# Fitting a nanobody to an anti-sigma factor antagonist

How can a binder cover hydrophobic side chains while accommodating the polar groups among them? This site on the Streptosporangium anti-sigma factor antagonist poses that problem: its helices and loops set leucines and glycines beside glutamine, histidine, arginine and glutamate. Every structure and binding outcome described here is computed, not measured.

Target sequence: MRKLQGWEGQGRKLDTSIEDGPESAFTATSGLHGTTLVVRASGELDYCHTSVLRAELGRAWEGLRSPTLILDLSALTFCDSSGIGELLQARHHGLEEGVRLILTGVQGNLARRLNLAGLTQVFEVFPSLTEALEVA

Starting nanobody: QLQLVETGGGLVKPGGSLRLSCVVSGFTVSDGLMAWVRQAPGKELEWVSDILALVGLTYYADSVKGRFTISTDNAKNTLYLQMSSLKPEDTAVYYCARIVGPSLFEDYYWGQGTQVTVSS

The two are predicted to dock like this:
């Protein structure tokens, strides 16, 4: 049985569901701020959990034809090479659909891992959700 | 300074194979996101494939999945595109590129290109 879990920030809450798996190591929720879609990822983005993010992004892309998607990574606690791969796949999908992908909350170990992989400039990154929303 | 030199293009019949090479100097091929991009006569640029060799991740356009393989040889600092089951619609100038920003094609460093012609 699914449990409804959602995020309510400065945007309109979307109804989200997470399929049963390892308990709560990772969640992804989405909401609207104006016309801008915001997806927040929390926890450990690794091999076991990339499908959760992919599913949430897939629902968000299909249900909303927003010109911009903001992926807020400020609550990530871990990201391995599988997680980086999922971020690159999201980038590719946005390019195909003409949707601008913005990352925020890229800090600490995530920023270092992106830098070591030569990806620091490959993503459009803003320091905070507030700043990302101002350019969206 | 960064240089990207593509070779390996040529004329091939449908169903044939070619391997494109891109010798890189001025940076290490595994230190960033590398791409193959092509432009057919009179058409827009088309992304073909990406590789992030440091972590072993590869990506392909749907039009080439299963037929093309991107790879690197770090000892030779070289990027490859192995093309098989070639079709006339694969005819294009193929460019090696380093992706250095978020915008498609605008944030790429380019080689000079190599012509691939698939014709019966």
């Amino acid at each position: 049985m699914r449990k409804l879990q959602g995020w309510e920030g400065q945007g309109r809450k979307l109804d989200t569901s997470i399929e049963d798996g390892p308990e709560s190591a990772f969640t992804a929720t989405s909401g609207l701020h104006g016309t801008t879609l915001v997806v927040r990822a929390s926890g450990e983005l690794d091999y076991c959990h990339t499908s959760v993010l992919r599913a949430e992004l897939g629902r968000a892309w299909e249900g909303l034809r927003s010109p911009t998607l903001i992926l807020d990574l400020s609550a990530l606690t871990f990201c391995d090479s599988s997680g980086i791969g999922e971020l690159l796949q999201a980038r590719h999908h946005g390019l195909e659909e003409g949707v601008r992908l913005i990352l925020t909350g890229v800090q600490g170990n995530l920023a270092r891992r992106l830098n070591l992989a030569g990806l620091t400039q490959v993503f459009e990154v803003f320091p905070s959700l507030t700043e990302a929303l101002e350019v969206a | 300074q960064l240089q990207l030199v593509e070779t390996g293009g040529g004329l091939v019949k449908p169903g044939g194979s070619l391997r494109l090479s891109c010798v890189v100097s001025g940076f290490t091929v595994s230190d960033g996101l590398m791409a193959w991009v092509r432009q057919a006569p009179g058409k827009e640029l088309e992304w073909v494939s990406d590789i992030l060799a440091l972590v072993g991740l590869t990506y392909y356009a749907d039009s080439v999945k299963g037929r093309f393989t991107i790879s690197t040889d770090n000892a030779k600092n070289t990027l490859y595109l192995q093309m098989s089951s070639l079709k006339p619609e694969d005819t294009a100038v193929y460019y090696c590129a380093r992706i250095v920003g978020p915008s498609l094609f605008e944030d790429y460093y380019w080689g000079q290109g190599t012509q691939v012609t698939v014709s019966s």

Residues are numbered sequentially along each chain, without an antibody numbering scheme; CDR1, CDR2 and CDR3 are the binder's variable loops. Each variant makes one substitution in the incumbent, the best design so far, and is compared with it.

## 1. p.Leu54Ser

The binder's Leu54, in CDR2, rests against target Ala117. Which way does predicted binding move with p.Leu54Ser?

Sharply upward, and this variant becomes the incumbent. Ser54 only grazes Ala117, so added contact does not explain the gain. A small polar residue may suit this edge of the interface better than a bulky hydrophobic one.

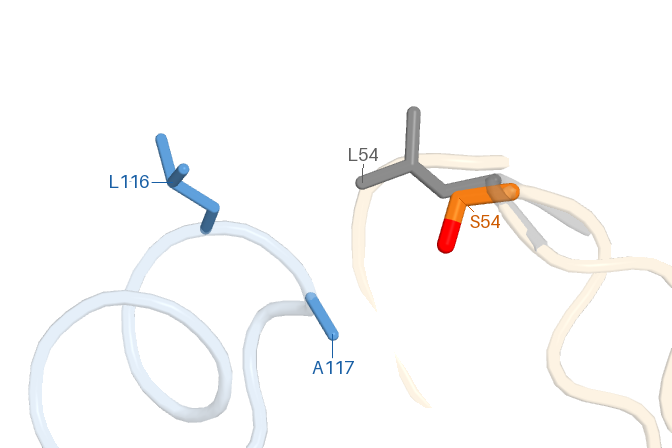
Close-up of p.Leu54Ser, with the old side chain gray, the new one orange, and target Leu116 and Ala117 blue. Only one of the repeated predictions is pictured each time, with dashes for its possible hydrogen bonds; some don't hold up in repeat predictions, and the text doesn't count them.

## 2. p.Gly101Gln

In CDR3, Gly101 lightly brushes target Arg91, Gln121 and Val122. What would you expect p.Gly101Gln to do to binding strength?

It is predicted to weaken binding greatly, so the incumbent stays. The variant cannot be placed on the target with confidence. The loop may lack room for a side chain, or need a backbone shape that glycine adopts most easily.

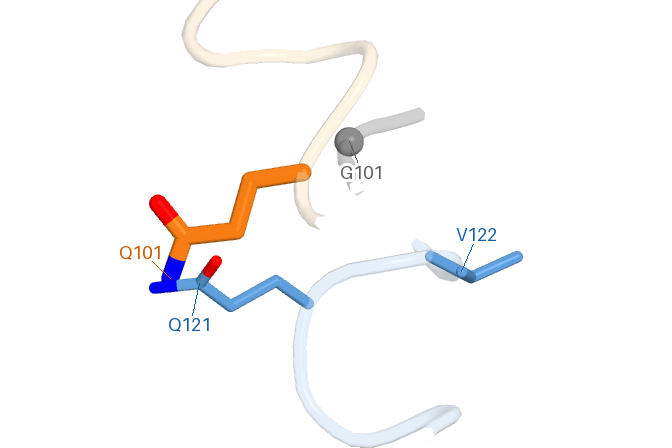
The p.Gly101Gln variant laid onto the earlier design's pose, with target Gln121 and Val122.

## 3. p.Gly32Leu

Gly32, in CDR1, makes faint contact with target Ala117 and Gly118. Could p.Gly32Leu boost binding?

No, modelled binding falls steeply, and glycine is kept. Leu32 merely skims Gly118. Elsewhere, binder Leu33 gains contact with target Val122, while binder Leu52 loses target Ala117. The added bulk seems to shift its neighbours without finding useful packing itself.

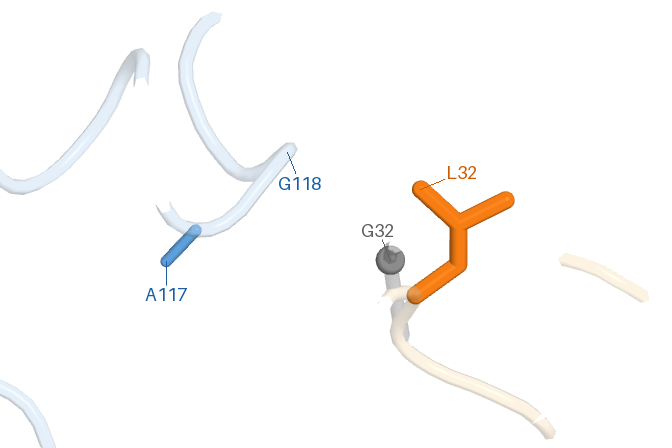
Close-up of p.Gly32Leu with target Ala117 and Gly118.

## 4. p.Leu104Arg

Leu104, in CDR3, lies against target Leu95. How would you evaluate the effect of p.Leu104Arg on affinity?

Predicted affinity increases, and the substitution is carried forward. Arg104 still packs against Leu95. Arginine's carbon stem can preserve such a contact while its charged tip faces water, and the target's neighbouring Glu96 may make that charge welcome, though no salt bridge is evident.

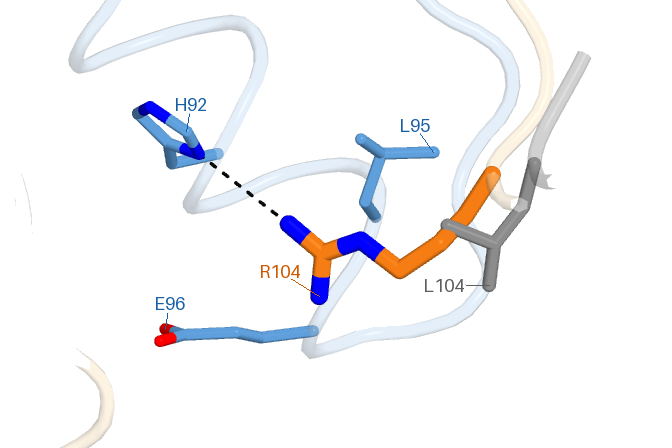
Close-up of p.Leu104Arg with target His92, Leu95 and Glu96.

## 5. p.Val100Asp

Val100, in CDR3, just reaches target Gln121 and Val122. In which direction does binding move with p.Val100Asp?

Far downward in the prediction, leaving the incumbent in place. The binder takes a different pose, with Asp100 against target Ser81 and close to the like charge of target Asp80. A carboxylate is costly to remove from water, which may disfavor the original pose, and the new one probably suffers repulsion.

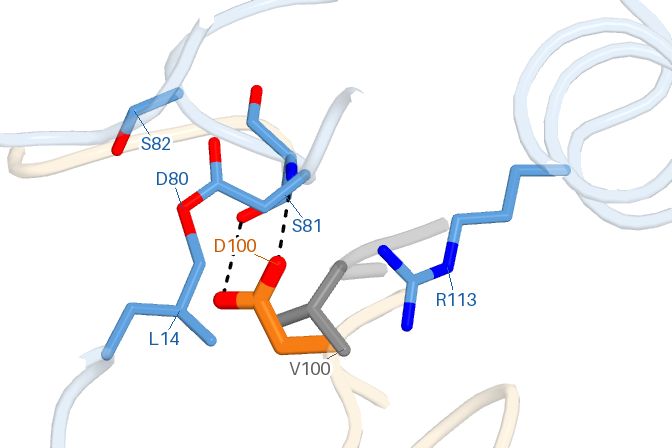
Close-up of p.Val100Asp, the old binder laid onto the new pose, with target Leu14, Asp80, Ser81, Ser82 and Arg113.

## 6. p.Pro102Ser

Pro102, in CDR3, sits against target Phe123 and Glu124. What, if anything, should p.Pro102Ser do to binding?

Computed binding is much weaker, so proline stays. No reliable pose emerges from which to read new contacts. Proline restricts the backbone and offers a nonpolar ring, and losing either feature could unsettle this loop.

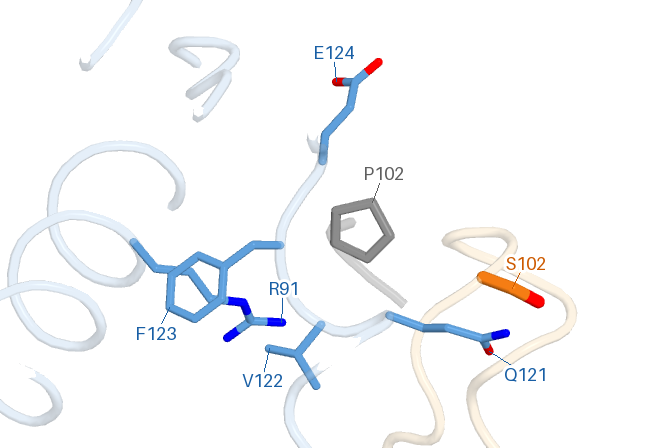
The p.Pro102Ser variant laid onto the earlier design's pose, with target Arg91 and Gln121 through Glu124.

## 7. p.Gly101Ser

In the present incumbent, the backbone of CDR3's Gly101 forms a hydrogen bond with target Arg91. Could p.Gly101Ser strengthen the binder's hold?

No, it is predicted to loosen it severely, and the incumbent stands. Again the binder has no dependable placement. Since small serine shares the fate of glutamine, the likely requirement is glycine itself, for its backbone freedom or its lack of a side chain.

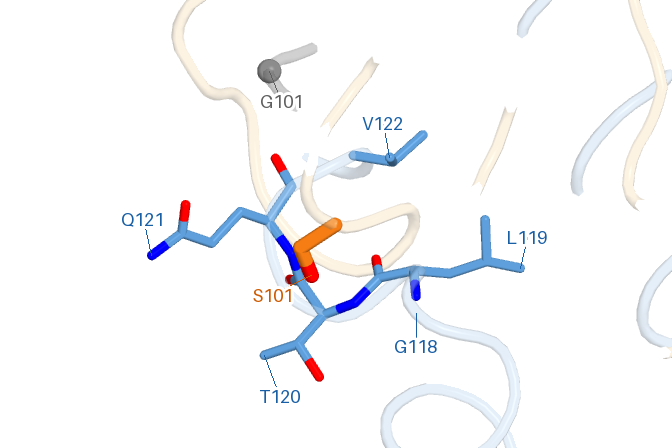
The p.Gly101Ser variant laid onto the earlier design's pose, with target Gly118 through Val122.

## 8. p.Leu57Phe

Leu57, in CDR2, contacts Ile84 and Gly85 on a target helix. What effect does p.Leu57Phe have on affinity?

Modelled affinity rises, giving a new incumbent. Phe57 spans target Gly85, Leu88, Gln89 and His92, while binder Val55 picks up target Ile84. Glycine leaves an open patch on a helix, which a flat ring can plausibly cover well.

This apparently outweighs the losses. Binder Tyr59 gives up its hydrogen bond to the Gly85 backbone and its packing against Leu88, and binder Pro102 no longer rests on target Glu124.

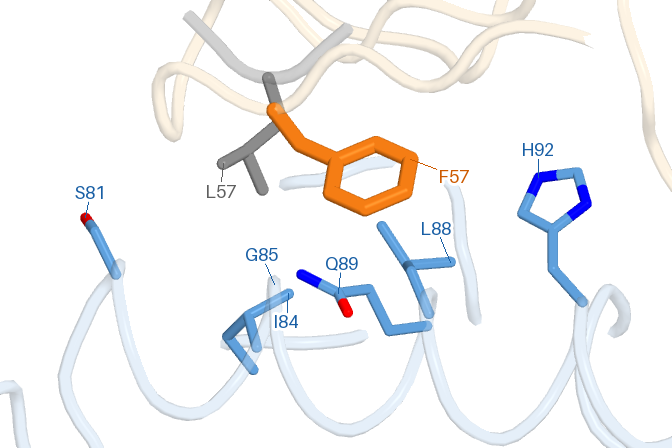
Close-up of p.Leu57Phe with target Ser81, Ile84, Gly85, Leu88, Gln89 and His92.

## 9. p.Val100Met

Val100 of CDR3 still has only glancing contact with target Gln121 and Val122. Where does binding go with p.Val100Met?

Nowhere much: predicted binding stays about flat, and valine is retained. Met100 only brushes Gln121. Set beside the aspartate result, this suggests that the position tolerates another nonpolar shape far more readily than a negative charge.

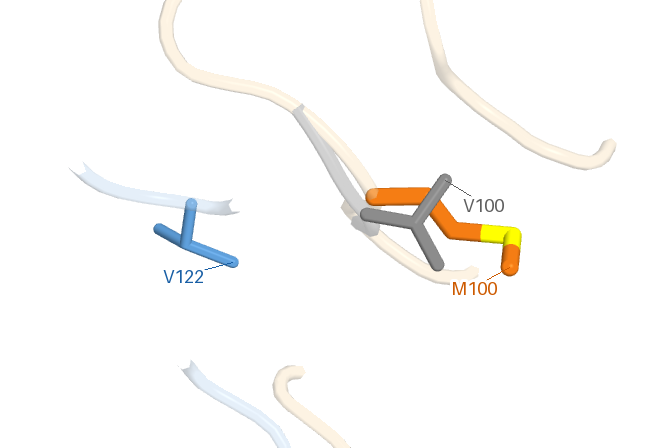
Close-up of p.Val100Met with target Val122.

## 10. p.Ile99Val

Ile99, in CDR3, lies just within reach of target Arg91 and Val122. What change in binding would you expect from p.Ile99Val?

Essentially none is predicted, and the incumbent remains. Val99 keeps the same marginal contacts, so isoleucine's extra carbon probably adds little to the interface.

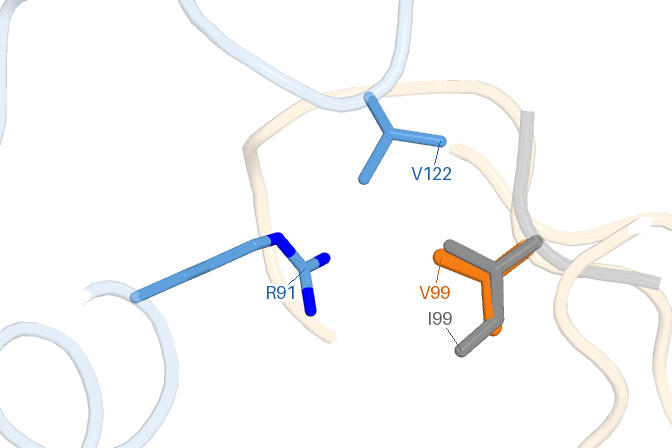
Close-up of p.Ile99Val with target Arg91 and Val122.

## 11. p.Thr28Gly

Thr28, in CDR1, has no consistent contact with the target. Might p.Thr28Gly enhance binding?

No, computed binding stays roughly level, and the substitution is not adopted. Gly28 likewise makes no lasting contact, which probably explains the tolerance. Binder Phe57 loses its packing against target His92, at no apparent cost.

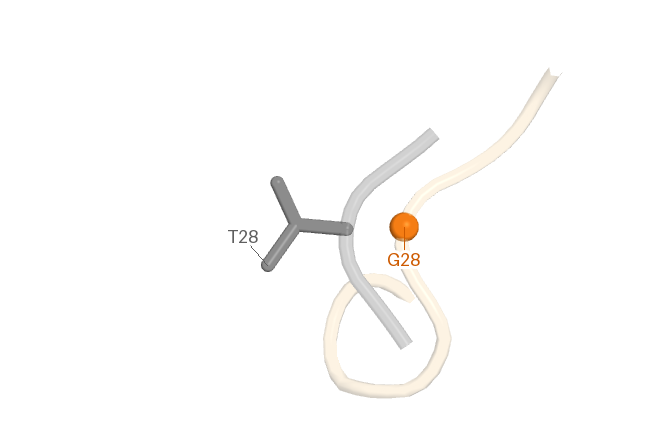
Close-up of p.Thr28Gly, with no target residue near enough to draw.

## 12. p.Leu52Met

In the incumbent's CDR2, Leu52 nestles against target Leu88 and Leu119. How does affinity respond to p.Leu52Met?

Predicted affinity decreases, so leucine stays. Met52 keeps Leu119 but trades Leu88 for target Ala117, and binder Leu33 gains target Val122. Branched leucine seems to bridge the target's leucines better than the longer, more flexible methionine.

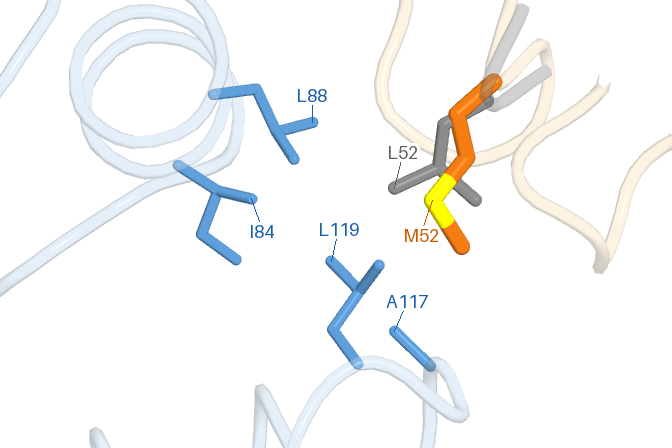
Close-up of p.Leu52Met with target Ile84, Leu88, Ala117 and Leu119.

## 13. p.Leu52Tyr

Binder Leu52 again starts out against target Leu88 and Leu119. Which way does p.Leu52Tyr send binding?

Steeply downward in the model, and the incumbent holds. Tyr52 keeps both contacts, adds target Ala117 and hydrogen-bonds to its backbone, while binder Val55 loses target Ile84. The new residue's own contacts do not explain the drop. Its large ring may prop the surfaces apart elsewhere, a reminder that extra contact need not mean better fit.

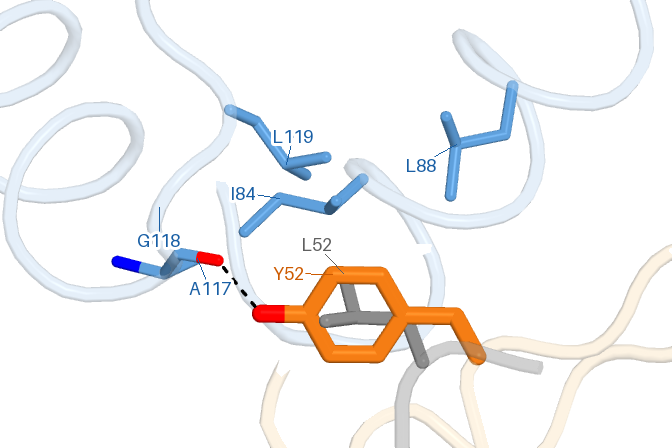
Close-up of p.Leu52Tyr with target Ile84, Leu88, Ala117, Gly118 and Leu119.

## 14. p.Phe57Thr

Phe57, in CDR2, covers target Gly85, Leu88, Gln89 and His92. What do you expect p.Phe57Thr to do to binding strength?

The prediction is far weaker binding, and phenylalanine is kept. Thr57 reaches only Gly85. Binder Tyr59 exchanges packing against target Gln89 for a hydrogen bond to target Glu96, and binder Arg104 loses the hydrogen bond it makes to target His92 in the incumbent. Binder Pro102 gains a backbone hydrogen bond to target Arg91 and contact with target Glu124. These gains apparently cannot replace the ring's coverage of the helix.

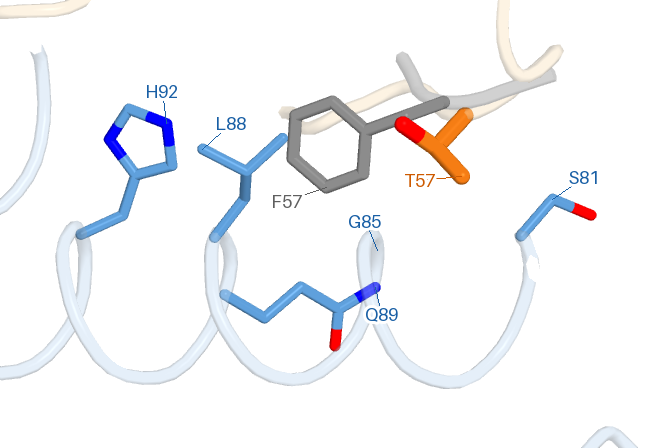
Close-up of p.Phe57Thr with target Ser81, Gly85, Leu88, Gln89 and His92.

## 15. p.Phe57Tyr

Binder Phe57 still lies across target Gly85, Leu88, Gln89 and His92. Could p.Phe57Tyr, which adds a hydroxyl, boost binding?

No, binding is predicted to stay about level, so the incumbent is unchanged. Tyr57 keeps Gly85, Leu88 and Gln89 but not His92, which also loses its hydrogen bond with binder Asp50. Together with leucine and threonine, this points to the aromatic ring as the useful feature.

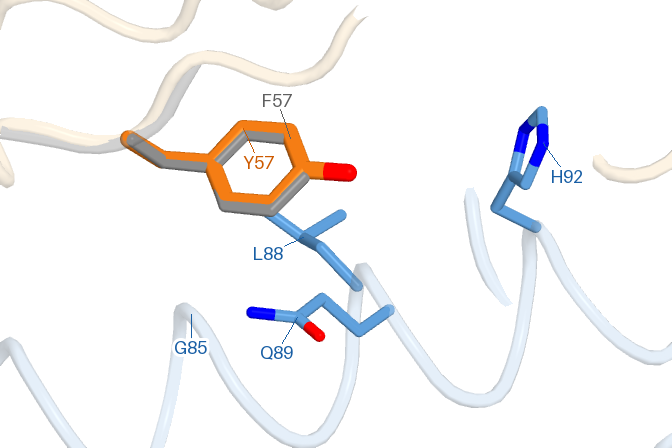
Close-up of p.Phe57Tyr with target Gly85, Leu88, Gln89 and His92.

## What this target wants from a binder

The best design overall carries p.Leu54Ser, p.Leu57Phe and p.Leu104Arg, and is predicted to bind far better than the start, with a confidently modelled interface.

Final nanobody: QLQLVETGGGLVKPGGSLRLSCVVSGFTVSDGLMAWVRQAPGKELEWVSDILASVGFTYYADSVKGRFTISTDNAKNTLYLQMSSLKPEDTAVYYCARIVGPSRFEDYYWGQGTQVTVSS

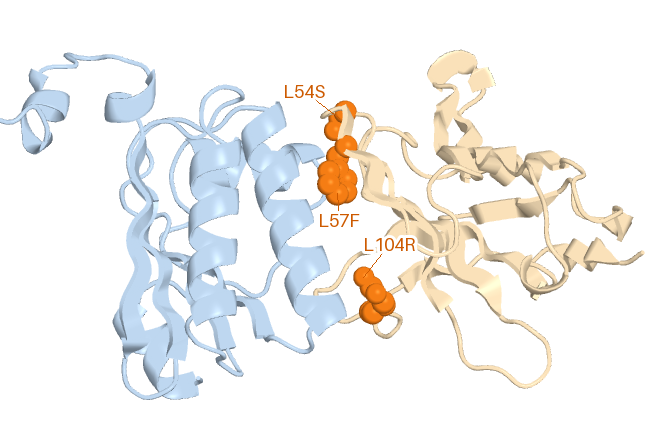
The whole final complex, with the target pale blue, the binder pale orange, and side chains that differ from the start as orange spheres.

The predictions favor a closely fitted hydrophobic patch in CDR2. Binder position 57 does best with an aromatic ring, phenylalanine or tyrosine, over target Gly85, Leu88 and Gln89. Position 52 prefers leucine between target Leu88 and Leu119, while binder Val55 meets target Ser81 and Ile84.

Beside this patch, they favor serine over leucine at binder position 54, and arginine over leucine at 104, where it lies against target Leu95 and hydrogen-bonds to target His92. Binder Trp47, Asp50 and Tyr59 also engage that histidine, although no substitution tests them.

They also favor keeping the binder's Gly32, Gly101 and Pro102, with a nonpolar residue at 100, while the changes tried at 28 and 99 matter little. The moves to avoid, on this computed evidence, are adding bulk at 32 or 52, placing a side chain at 101, putting a negative charge at 100, and removing the ring at 57 or 102.